# Shaping a nanobody against a beta-flower protein

A single arginine stands among leucines, isoleucines and an exposed methionine on one face of the 5-fold beta-flower protein from Fulvivirga. That protein is our target, and the binder is a nanobody of 125 residues.

Target sequence: MIEVKNNSGQVLFKIENNTLTNNQGQELLFLDDGTVKNAGGRTLLTINGKDAISIMDDKPIISCVDGNIINLSGQVIGKVEGATTQEEMTFGAGGYILLA

Starting nanobody: QVQLVESGGGSVQAGGSLRLSCAASGSLSDFVIVGWFRQAPGKEREGVAALFVRNGFKYYANSVKGRFTVSLDNAKNTVYLQMNSLKPEDTALYYCAAFGASLDYGNQLLENDYWGQGTQVTVSA

Structure prediction before any mutation:
Amino acid sequence: MIEVKNNSGQVLFKIENNTLTNNQGQELLFLDDGTVKNAGGRTLLTINGKDAISIMDDKPIISCVDGNIINLSGQVIGKVEGATTQEEMTFGAGGYILLA
Amino acid sequence: QVQLVESGGGSVQAGGSLRLSCAASGSLSDFVIVGWFRQAPGKEREGVAALFVRNGFKYYANSVKGRFTVSLDNAKNTVYLQMNSLKPEDTALYYCAAFGASLDYGNQLLENDYWGQGTQVTVSA
């Protein structure tokens, strides 16, 4: 069970089976072959290592380093806990910046 | 269903300005990304500027940074693109788009992708 948390420790989202859900159980985002997609299959972000990459200009918009969600100013704004891969961590950070 | 209607396109000399508007028939607050794309003849459609609705984060293509500004008027349910210092290379059909994450229970507005019909911008040398 992967949890995406804000800095207050509140669980905002969960990730299981490459699917990000909210606390109401709604499936919101899907990890598919290095991409973050909505339910209709639209790619919203791509993943390159620690970085989630904008579809607009191929540049990072958020990063996840050692479970810390880091914005472009270098501030830790949340945390991804329980992930076993970098891709899962970056997916969680991508969900945070799109949905939180 | 959400309908997106663009306006404000037209012809302008290089160095001029235009302001595009995209009025939505439904709430834009239910989407994840709202923004502007463009397509010039013979080229692929490209992203121009976008706003991440939930947190206000804005993205701009490198070719328009410093010249274009995207904004959202929540009260009017309208997205704007202010285009300054226009160049002939900005000539294109400009589309408004809104992307959702998933269908909301009881709200069918989130078919994930909504596009306007486009508004033409032509910049003369």
């Amino acid at each position: 069970m992967i949890e995406v948390k804000n800095n207050s420790g509140q669980v905002l989202f969960k990730i299981e089976n490459n699917t990000l859900t909210n606390n109401q159980g709604q499936e919101l985002l899907f990890l598919d072959d290095g991409t973050v997609k909505n339910a209709g299959g639209r790619t919203l972000l791509t993943i390159n290592g620690k970085d989630a990459i904008s579809i607009m200009d191929d540049k990072p918009i958020i990063s996840c380093v050692d479970g810390n969600i880091i914005n472009l100013s270098g501030q830790v704004i949340g945390k991804v806990e329980g992930a076993t891969t970098q891709e899962e961590m970056t997916f969680g950070a991508g969900g945070y910046i799109l949905l939180a | 269903q959400v309908q997106l209607v663009e306006s404000g396109g037209g012809s302008v000399q290089a160095g001029g300005s235009l302001r595009l508007s995209c009025a939505a028939s439904g709430s834009l607050s239910d989407f994840v990304i709202v923004g502007w794309f463009r397509q010039a003849p013979g080229k692929e459609r490209e992203g121009v500027a976008a706003l991440f609705v939930r947190n206000g984060f804005k993205y701009y293509a490198n070719s328009v940074k410093g010249r274009f500004t995207v904004s959202l008027d929540n009260a009017k349910n309208t997205v704007y693109l202010q285009m300054n210092s226009l160049k002939p290379e900005d000539t294109a059909l400009y589309y408004c788009a809104a992307f959702g994450a998933s269908l909301d229970y009881g709200n069918q507005l989130l078919e994930n992708d909504y596009w306007g019909q486009g508004t033409q911008v032509t910049v003369s040398a």

All structures here are computed, and every effect on binding is a judgment of a predicted interface rather than a measurement. Residues are numbered sequentially along each chain, not by an antibody scheme.

At the start, the arginine, target R42, meets F99 and D113 of the nanobody's third binding loop, CDR3. The other loops, CDR1 and CDR2, cover a mostly hydrophobic surface that includes target L44, M56, I61 and L98. Each mutant is made from the working design, the best so far, and is compared with it. Edits carry forward only when the mutant improves on that design.

## 1. F57Y and G100D

Against the target, the F57Y/G100D mutant is predicted to perform worse than the working design. Binder F57 originally rests on target L72, and the backbone of binder G100 hydrogen-bonds to target N38. The mutant has no reliable pose, so we cannot tell whether the added hydroxyl or the new charge is responsible.

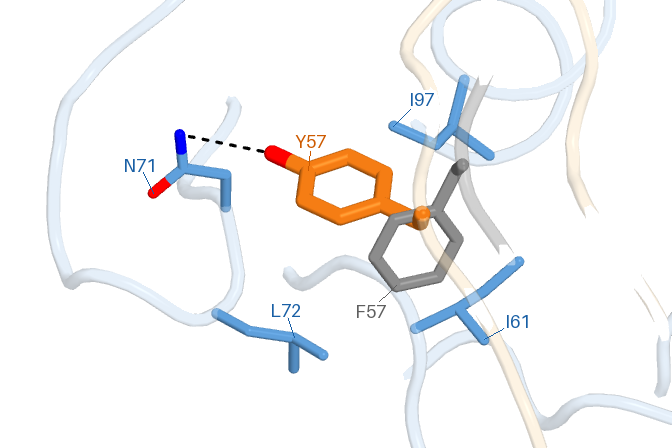
F57Y is shown near target I61, N71, L72 and I97, with the old side chain gray, the new one orange and target residues blue. Only one of the repeated predictions is pictured each time, with dashes for its possible hydrogen bonds; the discussion ignores those that don't recur across predictions.

## 2. Y105F

The Y105F mutant's predicted affinity stays about level with that of the working design. Neither ring makes a lasting contact with the target, which probably explains why the hydroxyl is dispensable. Binder S102 gains a hydrogen bond to the backbone of target E27 without evident benefit, and Y105 stays.

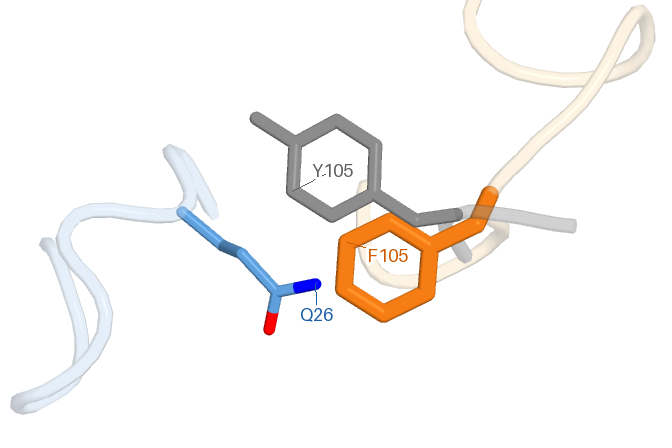
Y105F is shown with target Q26.

## 3. A50F and F99E

Should A50F and F99E be made, recognition of the target is expected to deteriorate. Framework residue A50 touches target M56, while binder F99 lies against target R42 and L44. The mutant cannot be placed with confidence. Glutamate might seem a natural partner for arginine, but it gives up the ring that covers the leucine, and phenylalanine at position 50 may crowd the methionine.

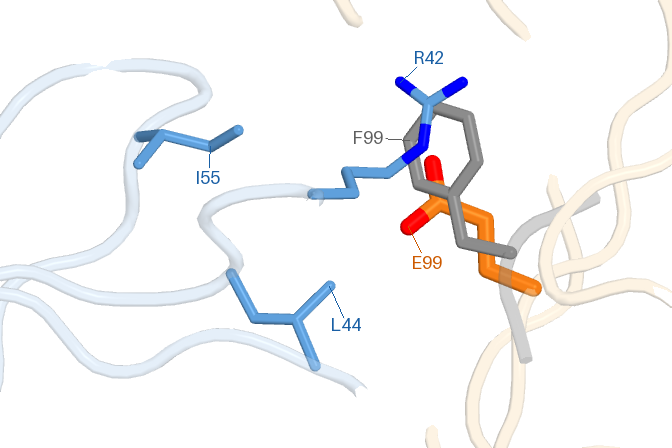
F99E is shown with target R42, L44 and I55.

## 4. F52W and Y59L

The takeaway for F52W with Y59L is that predicted binding deteriorates. In CDR2, F52 contacts target I61 and L98, and Y59 spans target S54, M56 and I61. No dependable pose emerges for the mutant. Both replacements are hydrophobic, which suggests that this surface is sensitive to shape as well as polarity.

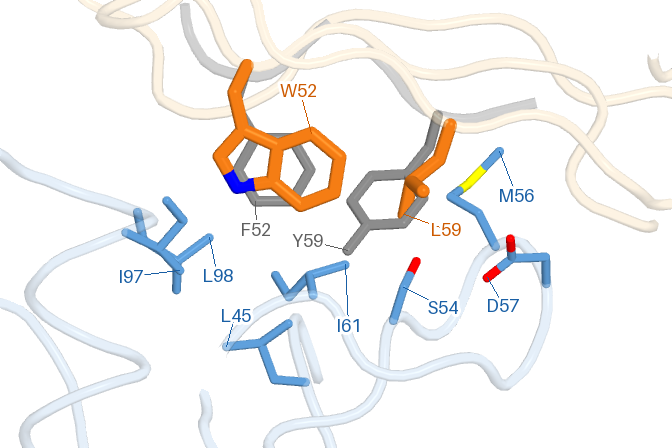
Y59L and F52W are shown with target residues including S54, M56, I61 and L98.

## 5. F99P

If you make F99P in this binder, predicted binding goes down. The ring that covers target R42 and L44 is removed, and the placement of the nanobody becomes uncertain. Proline offers less surface and also restricts the backbone, so the cause could be lost packing, a distorted CDR3 or both.

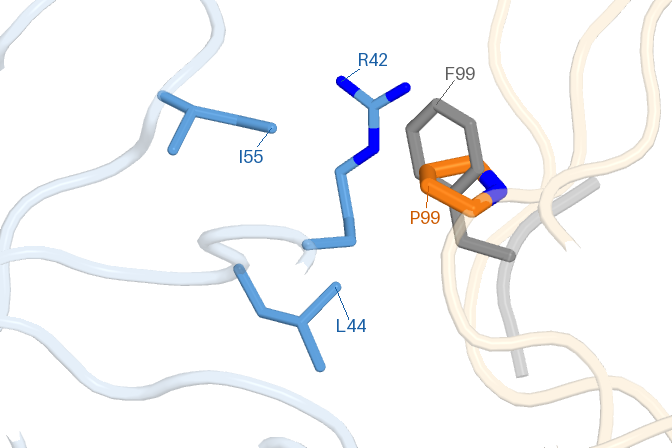
F99P is laid onto the earlier design's pose beside target R42, L44 and I55.

## 6. R54A and S102G

For R54A with S102G, the predicted change in binding is an increase. Binder A54 touches target L99 just as the arginine does, and binder position 102 only grazes target E27, L28 and A39 before and after. The contacts do not explain the gain. Both edits enter the working design.

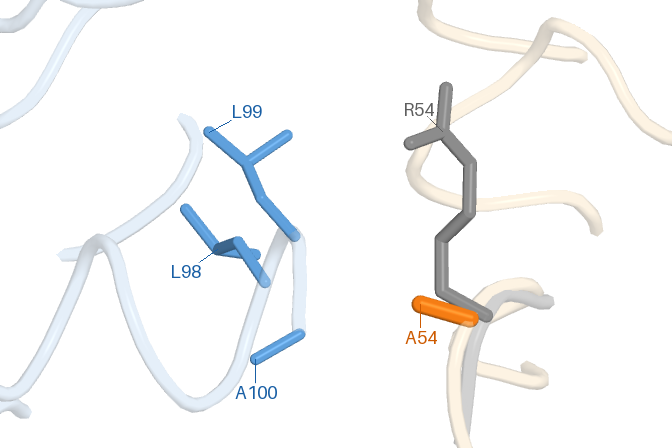
R54A is shown with target L98, L99 and A100.

## 7. F52Y and N112T

Against the target, the F52Y/N112T mutant is predicted to perform better than the working design. Binder Y52 keeps the ring's contacts with target I61 and L98 and trades target I97 for L45. In CDR3, N112 has no stable partner, whereas T112 hydrogen-bonds to target N38 and nestles against the loop from N38 to G40.

Threonine carries both a hydroxyl and a methyl group, a plausible match for this loop of small and polar residues. Either edit could supply the gain, and both are kept.

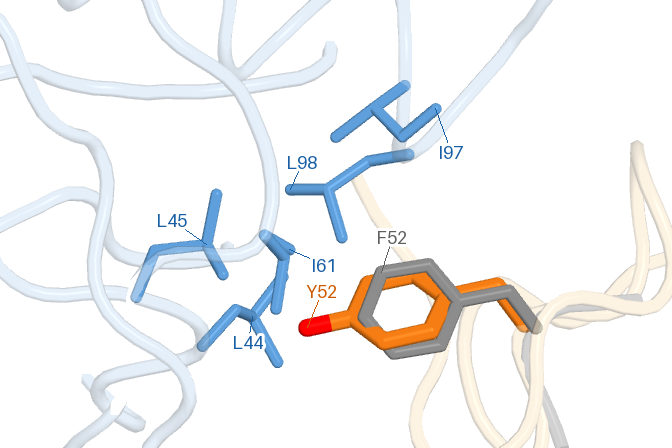
F52Y is shown with target L44, L45, I61, I97 and L98.

## 8. Y52E and G102Y

The Y52E/G102Y mutant's predicted affinity sinks far below that of the working design. Binder Y52 sits among target L45, I61 and L98, and binder G102 shares a backbone hydrogen bond with target L28. The mutant finds no convincing pose. Burying a carboxylate among those hydrophobic residues is likely to be costly, and a tyrosine may not fit where glycine approaches so closely.

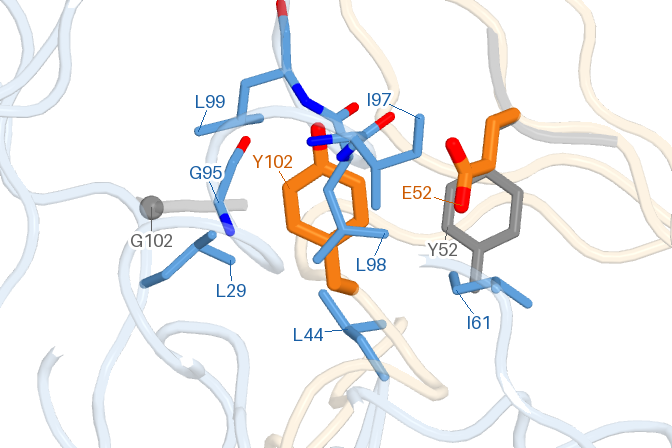
Y52E and G102Y are laid onto the earlier design's pose, with target residues including L29, L44, I61 and L98.

## 9. I33L and A101M

Should I33L and A101M be made, recognition of the target is expected to deteriorate sharply. Binder I33 presses on target L44, but L33 only brushes target I55. Binder M101 retains target L28 and reaches L29 and L99, yet loses the alanine's backbone hydrogen bond to target A39. A salt bridge from framework K65 to target D57 also disappears. The longer side chain may gain its contacts by displacing the binder, although the two edits are not separated.

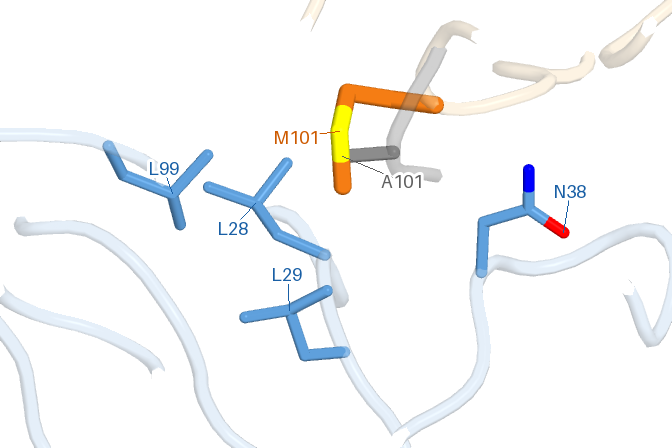
A101M is shown with target L28, L29, N38 and L99.

## 10. G100P

The takeaway for G100P is that modelled binding deteriorates. The backbone hydrogen bond to target N38 survives, but more distant contacts shift. Binder I33 leaves target L44, binder Y59 leaves target S54, and the K65 salt bridge breaks. New contacts from binder A54 and Y59 to target A100 and D57, respectively, do not compensate. A stiffer CDR3 may change how the whole nanobody sits.

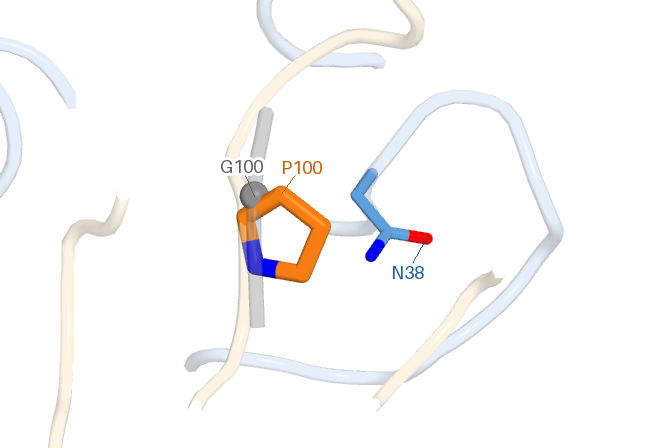
G100P is shown with target N38.

## 11. V32P and F57L

If you make V32P and F57L, predicted binding goes up greatly. In CDR1, P32 keeps the valine's contact with target L98. In CDR2, L57 holds target L72 as the phenylalanine does and adds target I61. Binder Y59 gains a hydrogen bond to the backbone of target P60, while binder Y52 loses touch with target L45.

Proline may steady CDR1, and the more flexible leucine may settle closer than a flat ring. Their shares are unknown, and both edits carry forward.

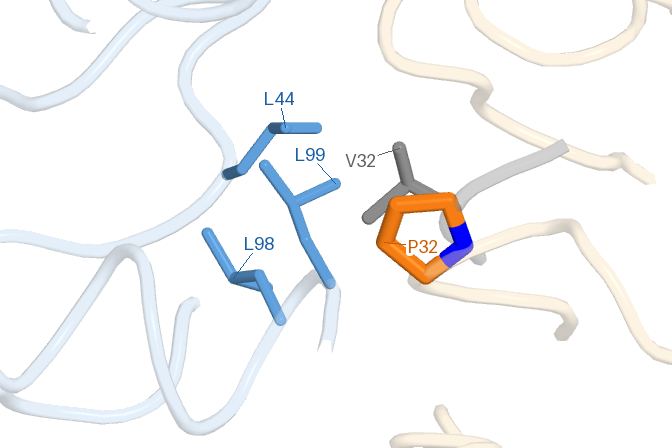
V32P is shown with target L44, L98 and L99.

## 12. G100V and T112E

For G100V with T112E, the computed change in binding is a large decrease. Binder V100 keeps the backbone hydrogen bond to target N38, but E112 loses the threonine's bond to that residue and touches only target G40.

Binder Y52 also gives up the hydrogen bonds it now makes to the backbone of target L44 and I55, turning to target S54 instead. Binder I33 gains target L98 and binder N55 bonds to the backbone of target I97, but these additions apparently cannot offset the disturbed network.

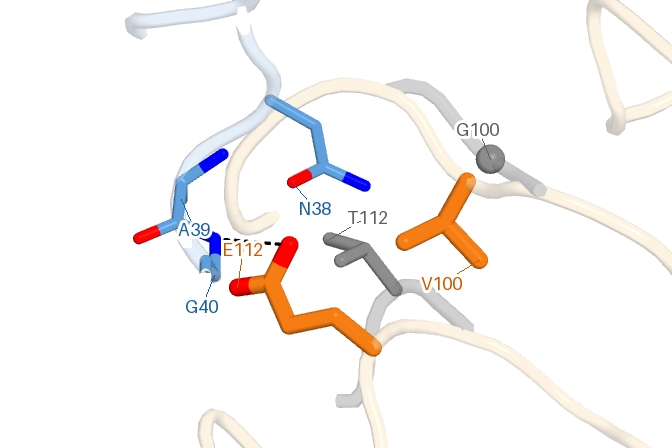
T112E and G100V are shown with target N38, A39 and G40.

## 13. I33D and A101L

Against the target, the I33D/A101L mutant is predicted to perform far worse than the working design. Binder I33 and A101 rest on target L44 and L28, respectively, and the mutant has no trustworthy pose. Aspartate is a poor partner for a leucine, and position 101 may have little room for extra bulk.

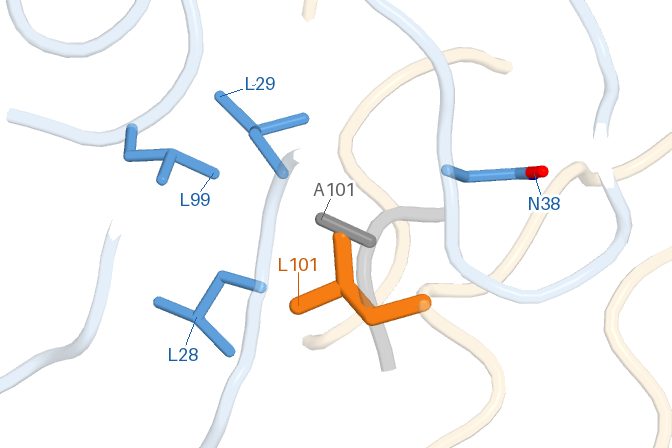
A101L is shown with target L28, L29, N38 and L99.

## 14. N55Y

The N55Y mutant's predicted affinity rises above that of the working design. Binder N55 touches target I97, whereas Y55 covers both I97 and the terminal A100. Nearby, binder Y52 regains target L45, and binder L57 moves from target L72 to I97.

Here a single edit earns the credit. The broad ring probably buries more of the hydrophobic end of the target's helix than a small amide can, and Y55 joins the working design.

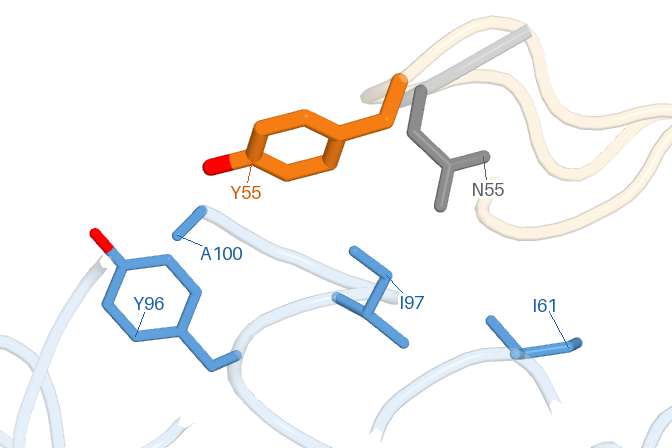
N55Y is shown with target I61, Y96, I97 and A100.

## 15. Y59M and L103F

Should Y59M and L103F be made, recognition of the target is expected to continue about unaltered. Binder Y59 spreads over target S54, M56 and K59 through I61, bonding to the backbone of P60, while M59 meets only target I55 and M56. Binder position 103 switches from target L28 to A39.

Some neighboring CDR2 packing is lost too, but binder Y55 gains hydrogen bonds to the backbone of target I61 and L72. Gains and losses may cancel, and neither edit is kept.

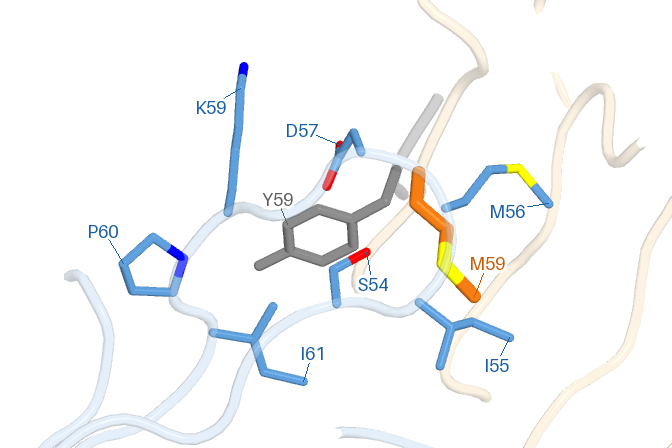
Y59M is shown with target S54, I55, M56, D57, K59, P60 and I61.

## 16. Y52W and L103I

The takeaway for Y52W with L103I is that predicted binding deteriorates severely. Binder Y52 bonds to the backbone of target L44 and I55 while fitting among L45, S54, I61 and L98, and binder L103 touches target L28. The mutant cannot be positioned reliably. Tryptophan is larger and lacks the hydroxyl, which makes it a suspect, but here, as in mutant 4, it arrives with a second edit.

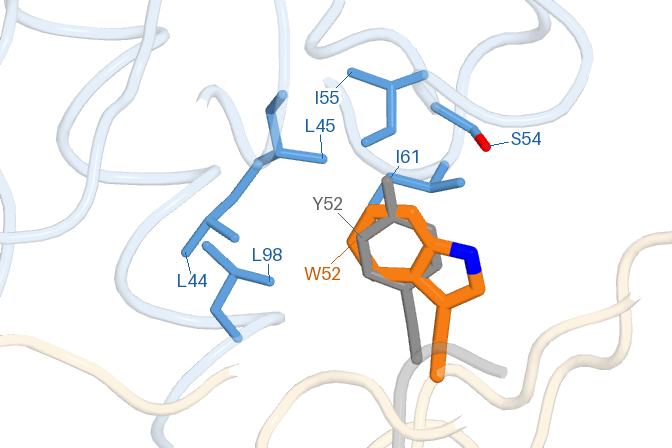
Y52W is shown with target L44, L45, S54, I55, I61 and L98.

## 17. I33V and L57Y

If you make I33V and L57Y, modelled binding goes down. Binder I33 rests against target L44, but the shorter V33 merely skims L44 and L98. Binder Y57 exchanges the leucine's contact with target I97 for I61, L72 and a hydrogen bond to target D57. Lost packing at either position may outweigh the new bond.

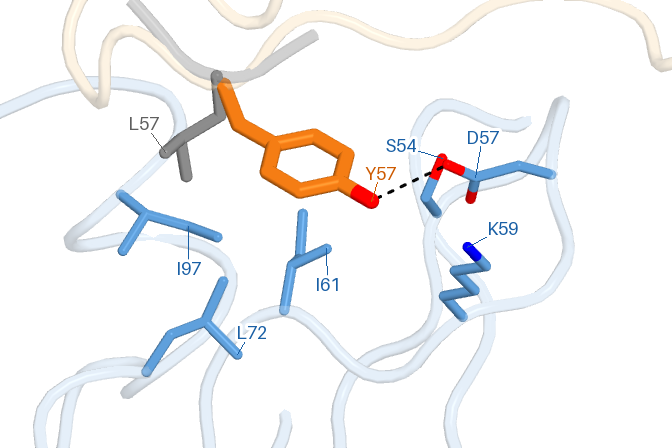
L57Y is shown with target S54, D57, K59, I61, L72 and I97.

## 18. Y55K and F99L

For Y55K with F99L, the predicted change in binding is essentially none. Binder K55 keeps target I97, presumably through its hydrocarbon stem, but loses target A100, and binder Y59 no longer leans on target P60. Binder L99 covers target R42 and L44 as the phenylalanine does. At least in combination, then, neither edited position requires a ring. The working design is unchanged.

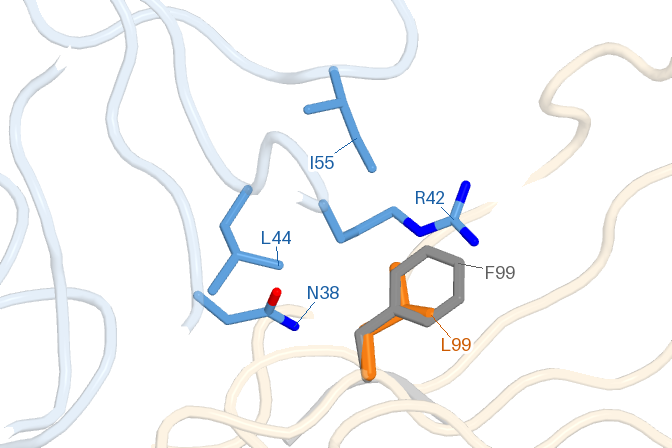
F99L is shown with target N38, R42, L44 and I55.

## 19. A101D and D113S

Against the target, the A101D/D113S mutant is predicted to perform far worse than the working design. Binder A101 touches target L28, and binder D113 forms a salt bridge with target R42 and a hydrogen bond with target N38. The mutant yields no credible pose. In effect, a negative charge moves from beside an arginine to beside a leucine, and either half of that move could be costly.

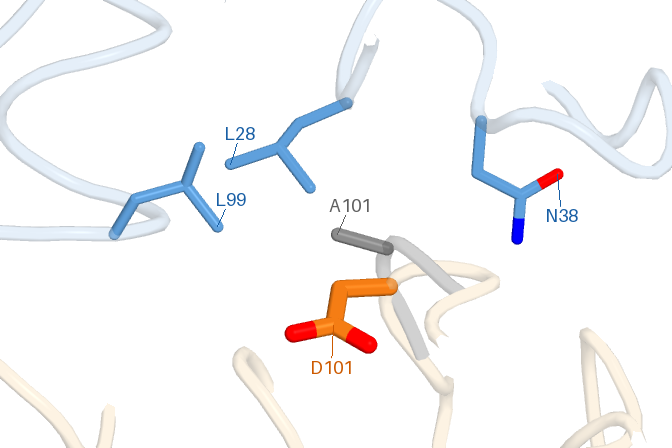
A101D is shown with target L28, N38 and L99.

## The final design

Mutant 14 is the best design overall. It carries V32P, F52Y, R54A, N55Y, F57L, S102G and N112T, has a confidently modelled interface, and is predicted to bind far better than the starting nanobody.

Final sequence: QVQLVESGGGSVQAGGSLRLSCAASGSLSDFPIVGWFRQAPGKEREGVAALYVAYGLKYYANSVKGRFTVSLDNAKNTVYLQMNSLKPEDTALYYCAAFGAGLDYGNQLLETDYWGQGTQVTVSA

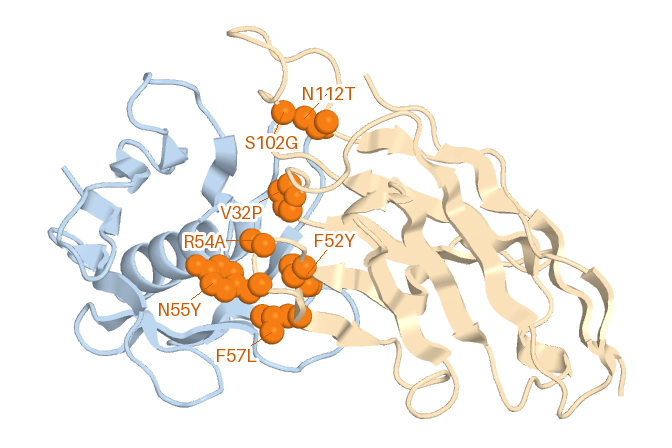
The final complex is shown with the target pale blue, the binder pale orange and the side chains that differ from the start as orange spheres.

## What this target wants from a binder

The predictions favor closely fitted hydrophobic side chains supported by hydrogen bonds. In CDR2, Y52 sits among target L45, I61 and L98 and bonds to the target backbone. Binder Y55 and L57 cover target I97, and binder Y59 joins framework F37 and A50 around target M56. In CDR1, P32 and I33 cover target L44, and every mutant that replaces I33 fares worse, though always alongside another edit.

In CDR3, the predictions favor glycine at 100, small residues at 101 and 102, and a substantial hydrophobic side chain, phenylalanine or leucine, at 99. Polar residues suit positions with a specific partner: binder T112 with target N38, binder D113 with target R42, and binder K65 with target D57.

The clearest edits to avoid are prolines at binder positions 99 and 100, each tested alone. Paired edits also argue, less directly, against tryptophan at 52, bulk at 101, and acidic residues at 33, 52, 99 or 101, where the binder faces the target's leucines.